The starting design is a nanobody directed at a bacterial HotDog ACOT-type domain-containing protein.

Target sequence: MQFFSRKWVKPEDLNANKTLFGGRLLGWIDEEAAIYAMCQLKDKKVVTKFMSEINFVSAATYGDVIEIGLKTLAFGRTSVTMQCEVRNKDTKQKILTVDKIVFVLLDEDGKPKPHGITMPE

Starting design: EVQLVESGGGLVQPGRSLTLSCAASGFTLIWMLMGWYRQAPGKQRELVAAIRKSDTKYADSVKGRFTISRDNAKNSIYLQMNSLRPEDTALYYCARIRFRYGKPFPVWGQGTQVTVSS

Computed backbone of the complex, before any changes:
């Protein structure tokens, strides 16, 4: 599991109960996972195909710094499957996990494209 | 096929209330990030409220006046709009909010018009 991103939880990121809004966090996860997939597949034309149910473990609050960790689970013919963990940077407390996120490589016509990658970097 | 059908818009006087409804088909709402957006004439579409499960977020301009909610049995979300103001006048859209490259990539409904005037 490699932790690539740090996000400082700001007032605009909070839900009505003054904790980090899950929707904001999903956007952050998708961005980091897309960048991770681009790096693994060596191509920018990746899209999210699937994200498994999110296991919410604990809240993040204003002023917390969180980090997003990703790990490759498998390569398909046109895809990469990864696992995600979000944690508090300082305490290492787990905030959220996603068991599977699948990205697909697309060609110029928007169709799935083989990538030939079999090993993570 | 994913479909989102908004209803409940209309003409109302300032200070009054209105409830918008969005019925969804082709997917189950509970695990999805859903939201209400609005677009005033000549302006960009902006997020008003979002909900996933019980987690909600509001634009600053509507906090304390608007409430987003979900009815799982009816596969619907709602926007309760209280203390309406002329600046709330807009076309209101229901959306299923997905992401592409970390940016919102919504599936939209057709919209319902809300007009607040004297």
């Amino acid at each position: 599991m490699q932790f690539f991103s740090r996000k400082w939880v700001k007032p605009e990121d909070l839900n009505a109960n003054k904790t980090l809004f899950g929707g904001r966090l999903l956007g952050w996860i998708d961005e980091e996972a897309a960048i991770y997939a681009m790096c693994q597949l060596k191509d920018k034309k990746v899209v999210t195909k699937f994200m498994s149910e999110i296991n919410f473990v604990s809240a993040a609050t204003y002023g917390d710094v969180i980090e997003i960790g990703l790990k490759t689970l498998a390569f398909g013919r046109t895809s990469v499957t990864m696992q995600c963990e979000v944690r508090n940077k300082d305490t290492k407390q787990k905030i959220l996990t996603v068991d599977k996120i699948v990205f697909v490589l697309l060609d110029e016509d928007g169709k799935p494209k083989p990538h030939g990658i079999t090993m993570p970097e | 096929e994913v479909q989102l059908v908004e209803s409940g818009g209309g003409l109302v006087q300032p200070g009054r209330s209105l409830t918008l409804s969005c019925a969804a088909s082709g997917f189950t709402l509970i695990w999805m990030l859903m939201g209400w957006y609005r677009q005033a004439p000549g302006k960009q579409r902006e997020l008003v409220a979002a909900i996933r499960k019980s987690d909600t977020k509001y634009a600053d301009s509507v906090k304390g006046r608007f409430t987003i909610s979900r009815d799982n049995a009816k596969n619907s979300i709602y926007l309760q709009m209280n203390s309406l103001r002329p600046e709330d006048t807009a076309l209101y859209y229901c959306a299923r909010i997905r992401f592409r490259y970390g940016k919102p990539f919504p599936v939209w409904g057709q919209g319902t018009q809300v007009t607040v005037s004297s």

None of these binders was made or assayed; all structures and outcomes are computed. Numbering runs sequentially along each chain, without an antibody scheme.

In the binder's CDR1, Trp31 rests against target Glu53, and Leu33 against target Phe21 and Gly23. CDR2 gathers around the same Phe21 and hydrogen-bonds to the target stretch from Glu12 to Ala16. CDR3 lays Phe99, Tyr101 and Gly102 along the target helix bearing Asp30. Each variant is built from and compared with the incumbent, the best design so far, and its mutations carry forward only if it ranks higher.

Problem. Binder Phe99 lies against target Leu26, Gly27 and Asp30. What does F99Y do?

Solution. The variant ranks lower. Its placement is uncertain, but the added hydroxyl may be awkward to bury against this helix.

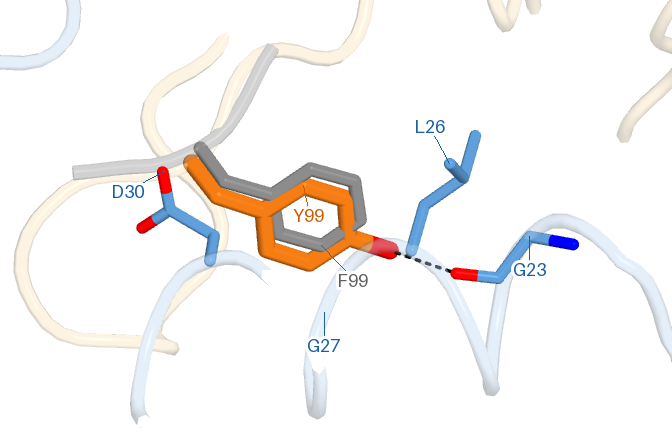
F99Y beside target Leu26, Gly27 and Asp30, with the old side chain gray, the new one orange and target residues blue. These views use one predicted model apiece and draw its polar contacts as dashes; the description keeps to bonds found in a majority of the models.

Problem. Binder Asp55 hydrogen-bonds to target Asn15 and the Gly22 backbone and touches Phe21, while binder Arg100 grazes target Asp30 and Val47. How does D55W+R100H fare?

Solution. It ranks far lower, with no reliable pose. Replacing a small hydrogen-bond acceptor with bulky tryptophan is a plausible cause, though neither mutation is isolated.

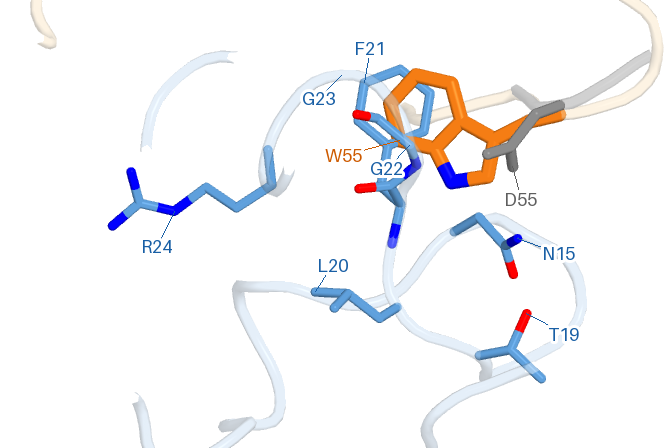
D55W overlaid on the incumbent's pose, near target Asn15, Phe21 and Gly22.

Problem. L33I+D55I changes two binder residues that touch target Phe21. Where does it rank?

Solution. Far lower, and its contacts cannot be trusted. Isoleucine cannot make aspartate's side-chain hydrogen bonds, and its different branching at binder position 33 may also disturb the fit.

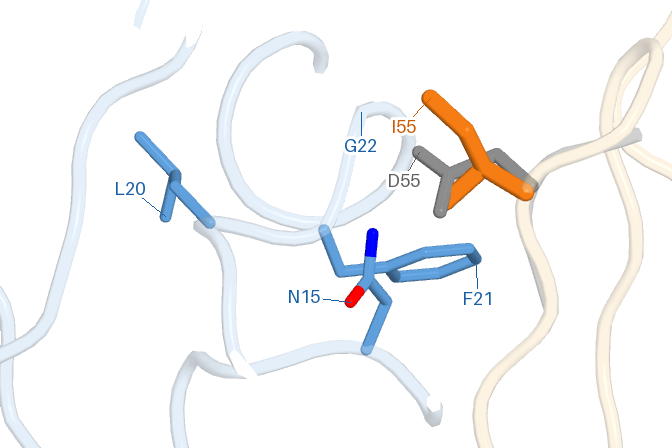
D55I overlaid on the incumbent's pose, near target Asn15, Leu20 and Phe21.

Problem. Binder Thr56 pairs backbones with target Ala16. Binder Tyr101 touches target Ala34, Met38 and Val46, and hydrogen-bonds to Asp30 and the Lys44 and Val46 backbones. What follows from T56S+Y101D?

Solution. The pair ranks far lower and has no dependable placement. Aspartate probably suits the tyrosine's largely nonpolar surroundings poorly, although the serine could contribute.

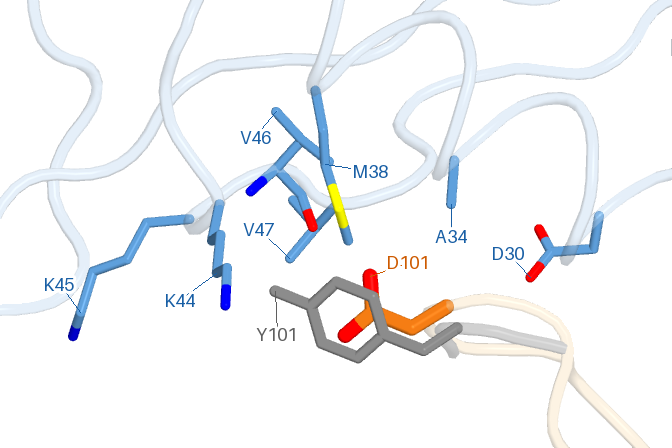
Y101D overlaid on the incumbent's pose, among target Ala34, Met38 and Val46.

Problem. Binder Phe99 covers the target helix, and the backbone of binder Gly102 hydrogen-bonds to target Asp30. How does F99K+G102K compare?

Solution. It falls far lower, its pose unresolved. Nearby target acids seemingly cannot compensate for the loss of the ring, the glycine or both.

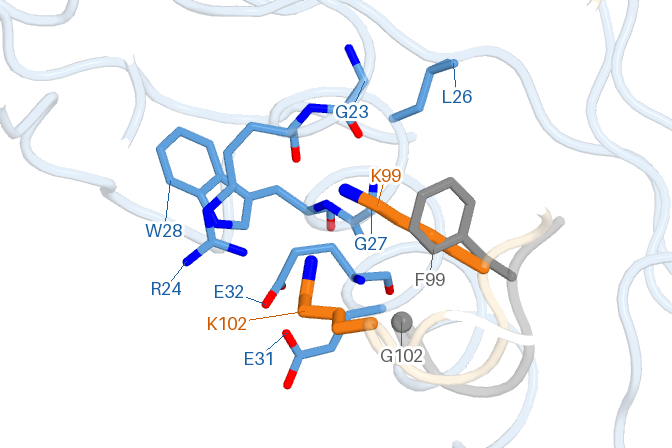
F99K+G102K overlaid on the incumbent's pose, near target Leu26, Gly27 and Glu31.

Problem. S54D+G102L replaces binder Ser54, which has no lasting contact, and the glycine bonded to target Asp30. What happens?

Solution. A far lower rank results, with no clear docking position. Leucine may crowd the helix, but the added charge cannot be excluded as a cause.

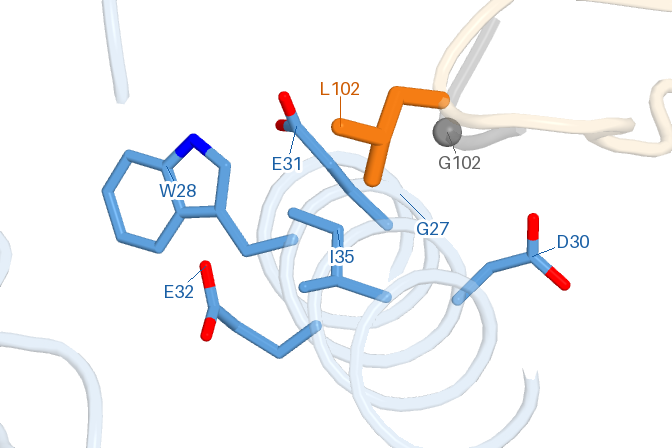
G102L overlaid on the incumbent's pose, near target Gly27, Asp30 and Glu31.

Problem. Binder Tyr101 and Gly102 both hold target Asp30 through their backbones. What is the effect of Y101F+G102T?

Solution. This variant ranks far lower and cannot be placed reliably. The missing hydroxyl could cost a hydrogen bond, while branched threonine could distort the loop.

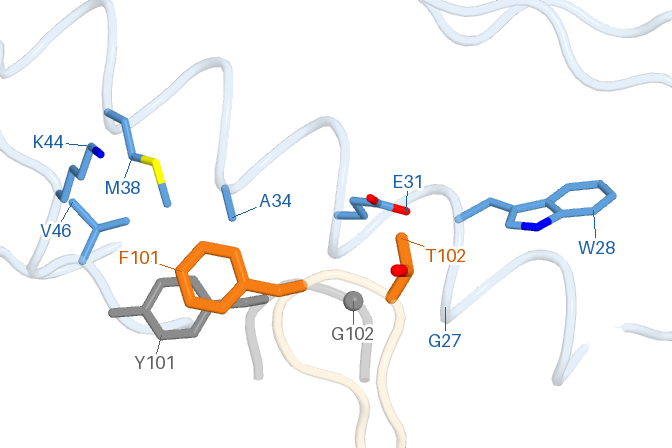
Y101F+G102T overlaid on the incumbent's pose, near target Glu31, Met38 and Val46.

Problem. Binder Trp31 touches target Glu53, and binder Leu33 touches target Phe21 and Gly23. How does W31N+L33V fare?

Solution. It lands far lower, with an uncertain interface. Both side chains shrink, so lost packing is plausible, but this pair alone cannot show where.

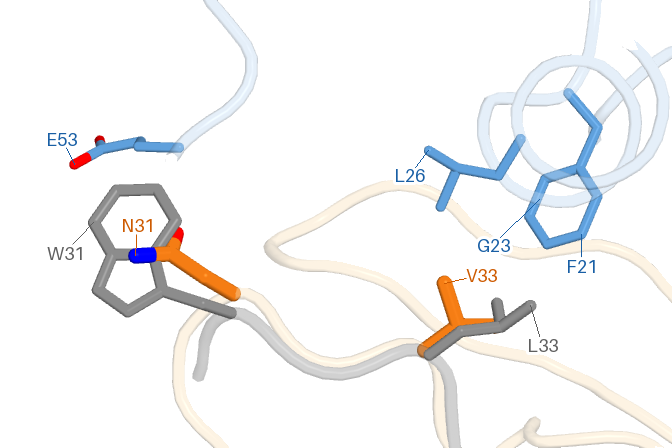
W31N+L33V overlaid on the incumbent's pose, near target Phe21, Gly23 and Glu53.

Problem. What does W31N do alone, removing the ring beside target Glu53?

Solution. It ranks higher and becomes the incumbent. Binder Asn31 makes no persistent contact, so the contacts do not explain the gain. The comparison does implicate L33V in the preceding drop, perhaps because valine reaches target Phe21 less well.

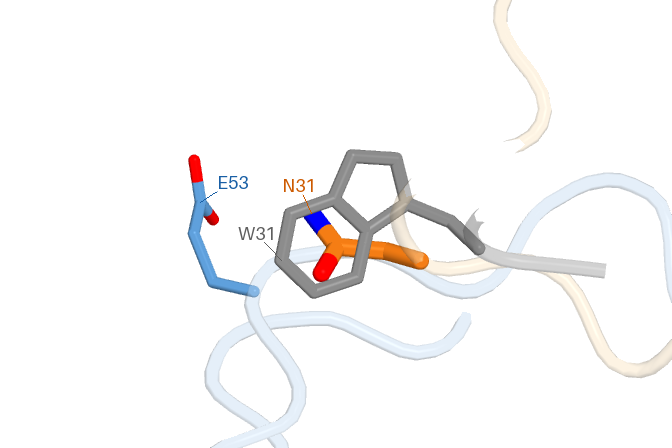
W31N beside target Glu53.

Problem. Binder Arg52 now leans on target Ile54, while binder Phe99 remains on the helix. Where does R52K+F99Y rank?

Solution. Far lower, without a trustworthy pose. F99Y was already unfavorable alone, and the lysine may add to the cost despite preserving the charge.

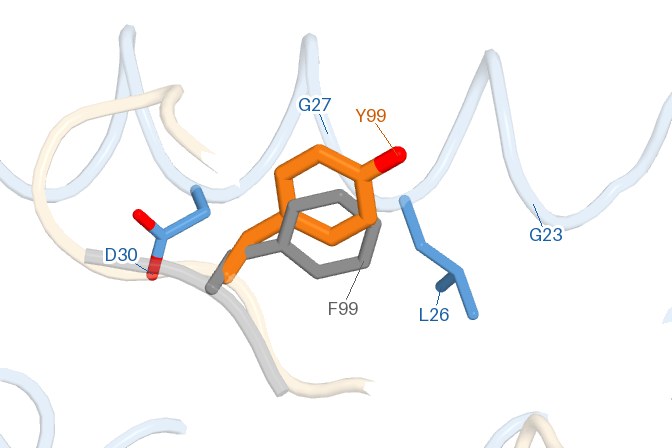
F99Y overlaid on the incumbent's pose, near target Leu26, Gly27 and Asp30.

Problem. R52H+F99A alters the same contacts with target Ile54 and the helix. What is the result?

Solution. The variant ranks far lower, and its orientation is unclear. Alanine probably leaves the helix face uncovered, though histidine's share is unknown.

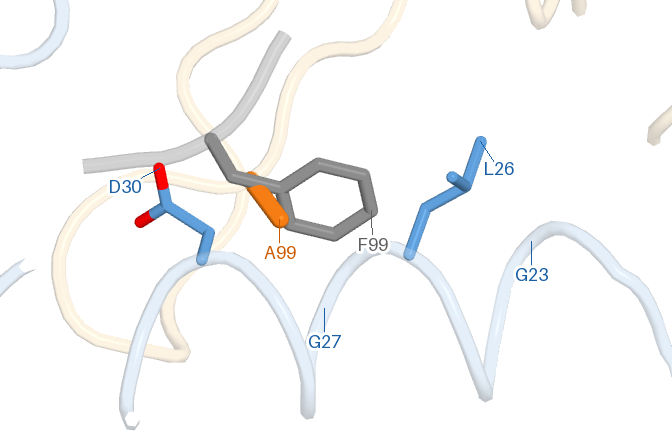
F99A overlaid on the incumbent's pose, near target Gly23, Leu26 and Gly27.

Problem. G102S adds a small side chain where the binder backbone meets target Asp30. How does it fare?

Solution. This single mutation ranks far lower. No reliable structure shows why, but the loop may depend on glycine's compactness or backbone freedom.

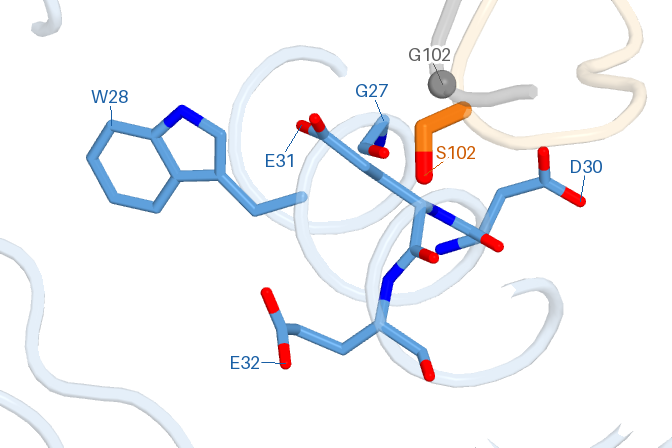
G102S overlaid on the incumbent's pose, near target Gly27, Asp30 and Glu31.

Problem. Binder Ile30 has no stable partner, and binder Arg52 touches target Ile54. What does I30R+R52I do?

Solution. It ranks far higher, and both mutations join W31N in the incumbent. Binder Arg30 forms a salt bridge with target Glu53, and binder Ile52 nestles against target Phe21, Gly22, Leu26 and Phe56. Binder Lys53 also gains a hydrogen bond to the target Ile54 backbone and contact with Phe56. Charge pairing and the filling of a hydrophobic patch could both help; their contributions are not separated.

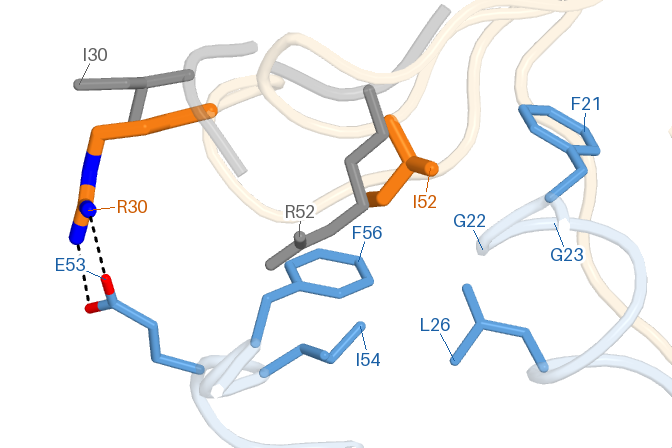
I30R+R52I with target Phe21, Leu26, Glu53 and Phe56.

Problem. F99N puts an amide in place of the ring on target Leu26, Gly27 and Asp30. How does it compare?

Solution. Its rank is far lower. Binder Asn99 still touches target Gly27 and Asp30 but misses Leu26, and binder Tyr101 loses its bond to the target Lys44 backbone. Hydrophobic contact here probably helps seat the loop.

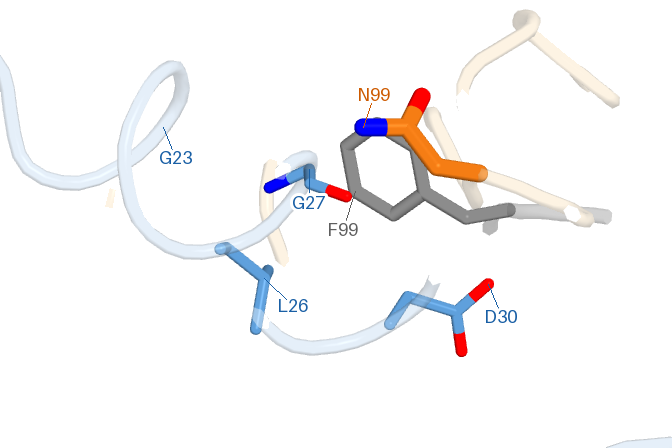
F99N beside target Leu26, Gly27 and Asp30.

Problem. Binder Asp55 bonds to target Asn15 and Gly22, next to Phe21. What comes of D55F?

Solution. The variant ranks lower. The new ring meets target Phe21 and Phe56, but the hydrogen bonds disappear, suggesting that they are worth more than the aromatic contact.

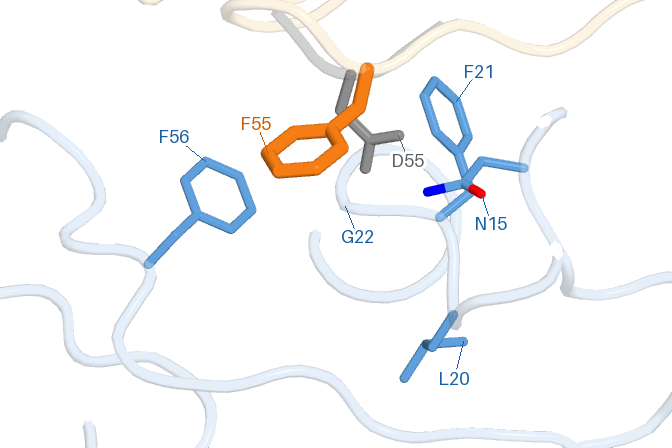
D55F among target Asn15, Phe21, Gly22 and Phe56.

Problem. Binder Thr56 now only brushes target Asn15, Ala16 and Phe21, while binder Gly102 still bonds to target Asp30. Where does T56V+G102R rank?

Solution. Lower than the incumbent. Binder Val56 pairs backbones with target Ala16, and binder Arg102 makes a salt bridge with target Glu31, but its backbone no longer bonds to Asp30. That exchange may be unfavorable, consistent with G102S, although valine's effect is not isolated.

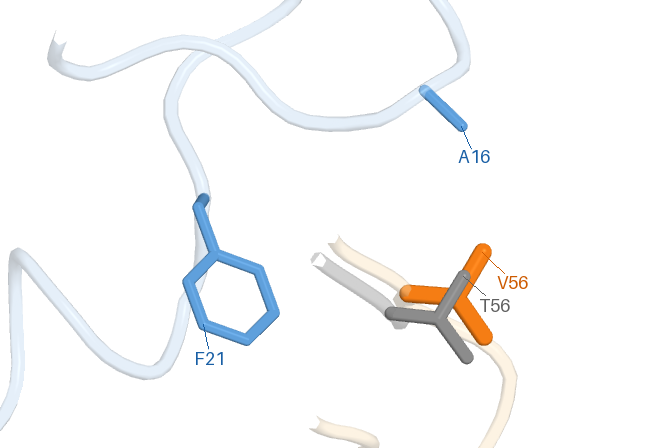
T56V beside target Ala16 and Phe21.

Problem. Binder Met32 has no consistent target contact, and binder Thr56 skims the surface around target Ala16. How does M32E+T56M fare?

Solution. It ranks higher and takes over as incumbent. Binder Met56 forms a backbone hydrogen bond with target Ala16, binder Asn31 now touches target Ile54, and binder Glu32 has no steady partner. The loops may settle better, but valine made the same backbone bond, and neither mutation can be credited alone.

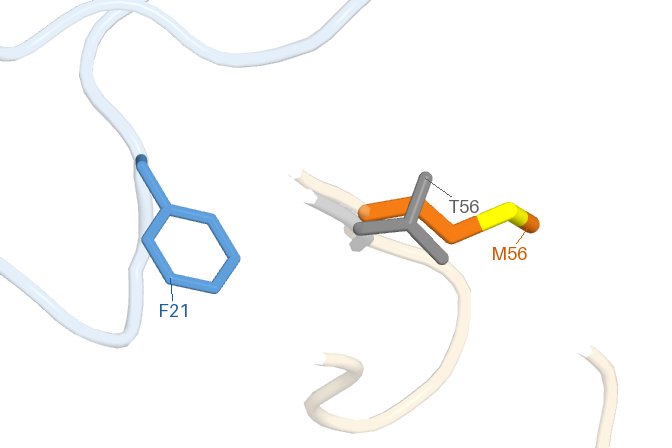
T56M beside target Phe21.

Problem. Binder Lys53 forms a salt bridge with target Glu53, bonds to the Ile54 backbone and touches Phe56. Binder Phe99 covers target Leu26, Gly27 and Asp30. What does K53A+F99L do?

Solution. The pair ranks lower. Binder Leu99 keeps the ring's partners, whereas binder Ala53 retains only target Phe56. Binder Arg30 and Asn31 also lose target Glu53, and Asn31 its bond to the target Ser52 backbone. Disruption of this polar network is a likely cause, though leucine may also fit less well.

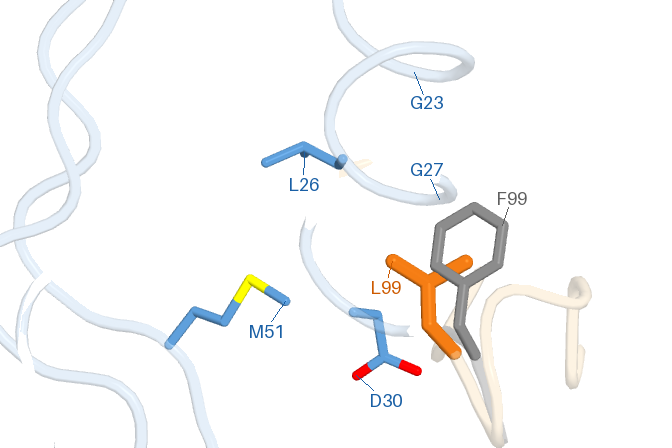
F99L beside target Leu26, Gly27, Asp30 and Met51.

The best design overall is I30R+W31N+M32E+R52I+T56M, which ranks far higher than the start and has a confidently predicted interface.

Final design: EVQLVESGGGLVQPGRSLTLSCAASGFTLRNELMGWYRQAPGKQRELVAAIIKSDMKYADSVKGRFTISRDNAKNSIYLQMNSLRPEDTALYYCARIRFRYGKPFPVWGQGTQVTVSS

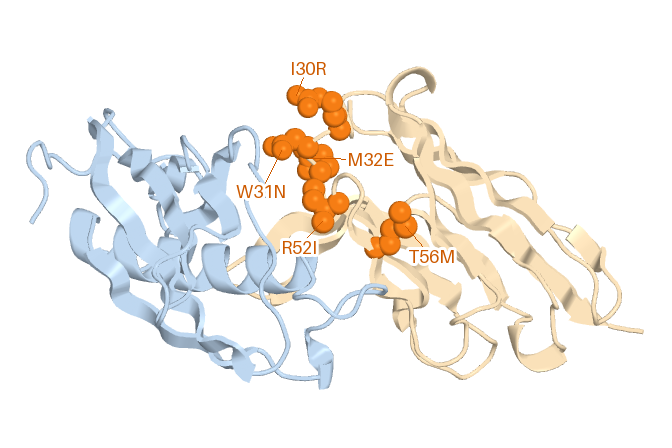
The final complex, with the target pale blue, the binder pale orange and side chains that differ from the start as orange spheres.

The predictions favor a binder that covers target Phe21 and its neighbors with nonpolar side chains, here Leu33, Ala50 and Ile52, and lays Phe99 against the helix at target Leu26 and Gly27. Around that center they favor specific polar partners. Binder Asp55 offers a small acceptor to target Asn15 and Gly22, binder Lys57 reaches the backbone of target Glu12 and Leu14, and binder Met56 pairs backbones with target Ala16. Positive side chains at binder positions 30 and 53 meet target Glu53, while binder Asn31 bonds to the backbone on either side of it. In CDR3, the preferred residues are Tyr101, reaching target Met38 and Val46, and Gly102, with both backbones bonded to target Asp30.

The modelled results argue against polar groups at binder position 99, hydrophobic replacements for Asp55, shortening Leu33 and adding a side chain at position 102. Replacing binder Tyr101 or Lys53 also looks unfavorable, though that evidence comes only from paired mutations.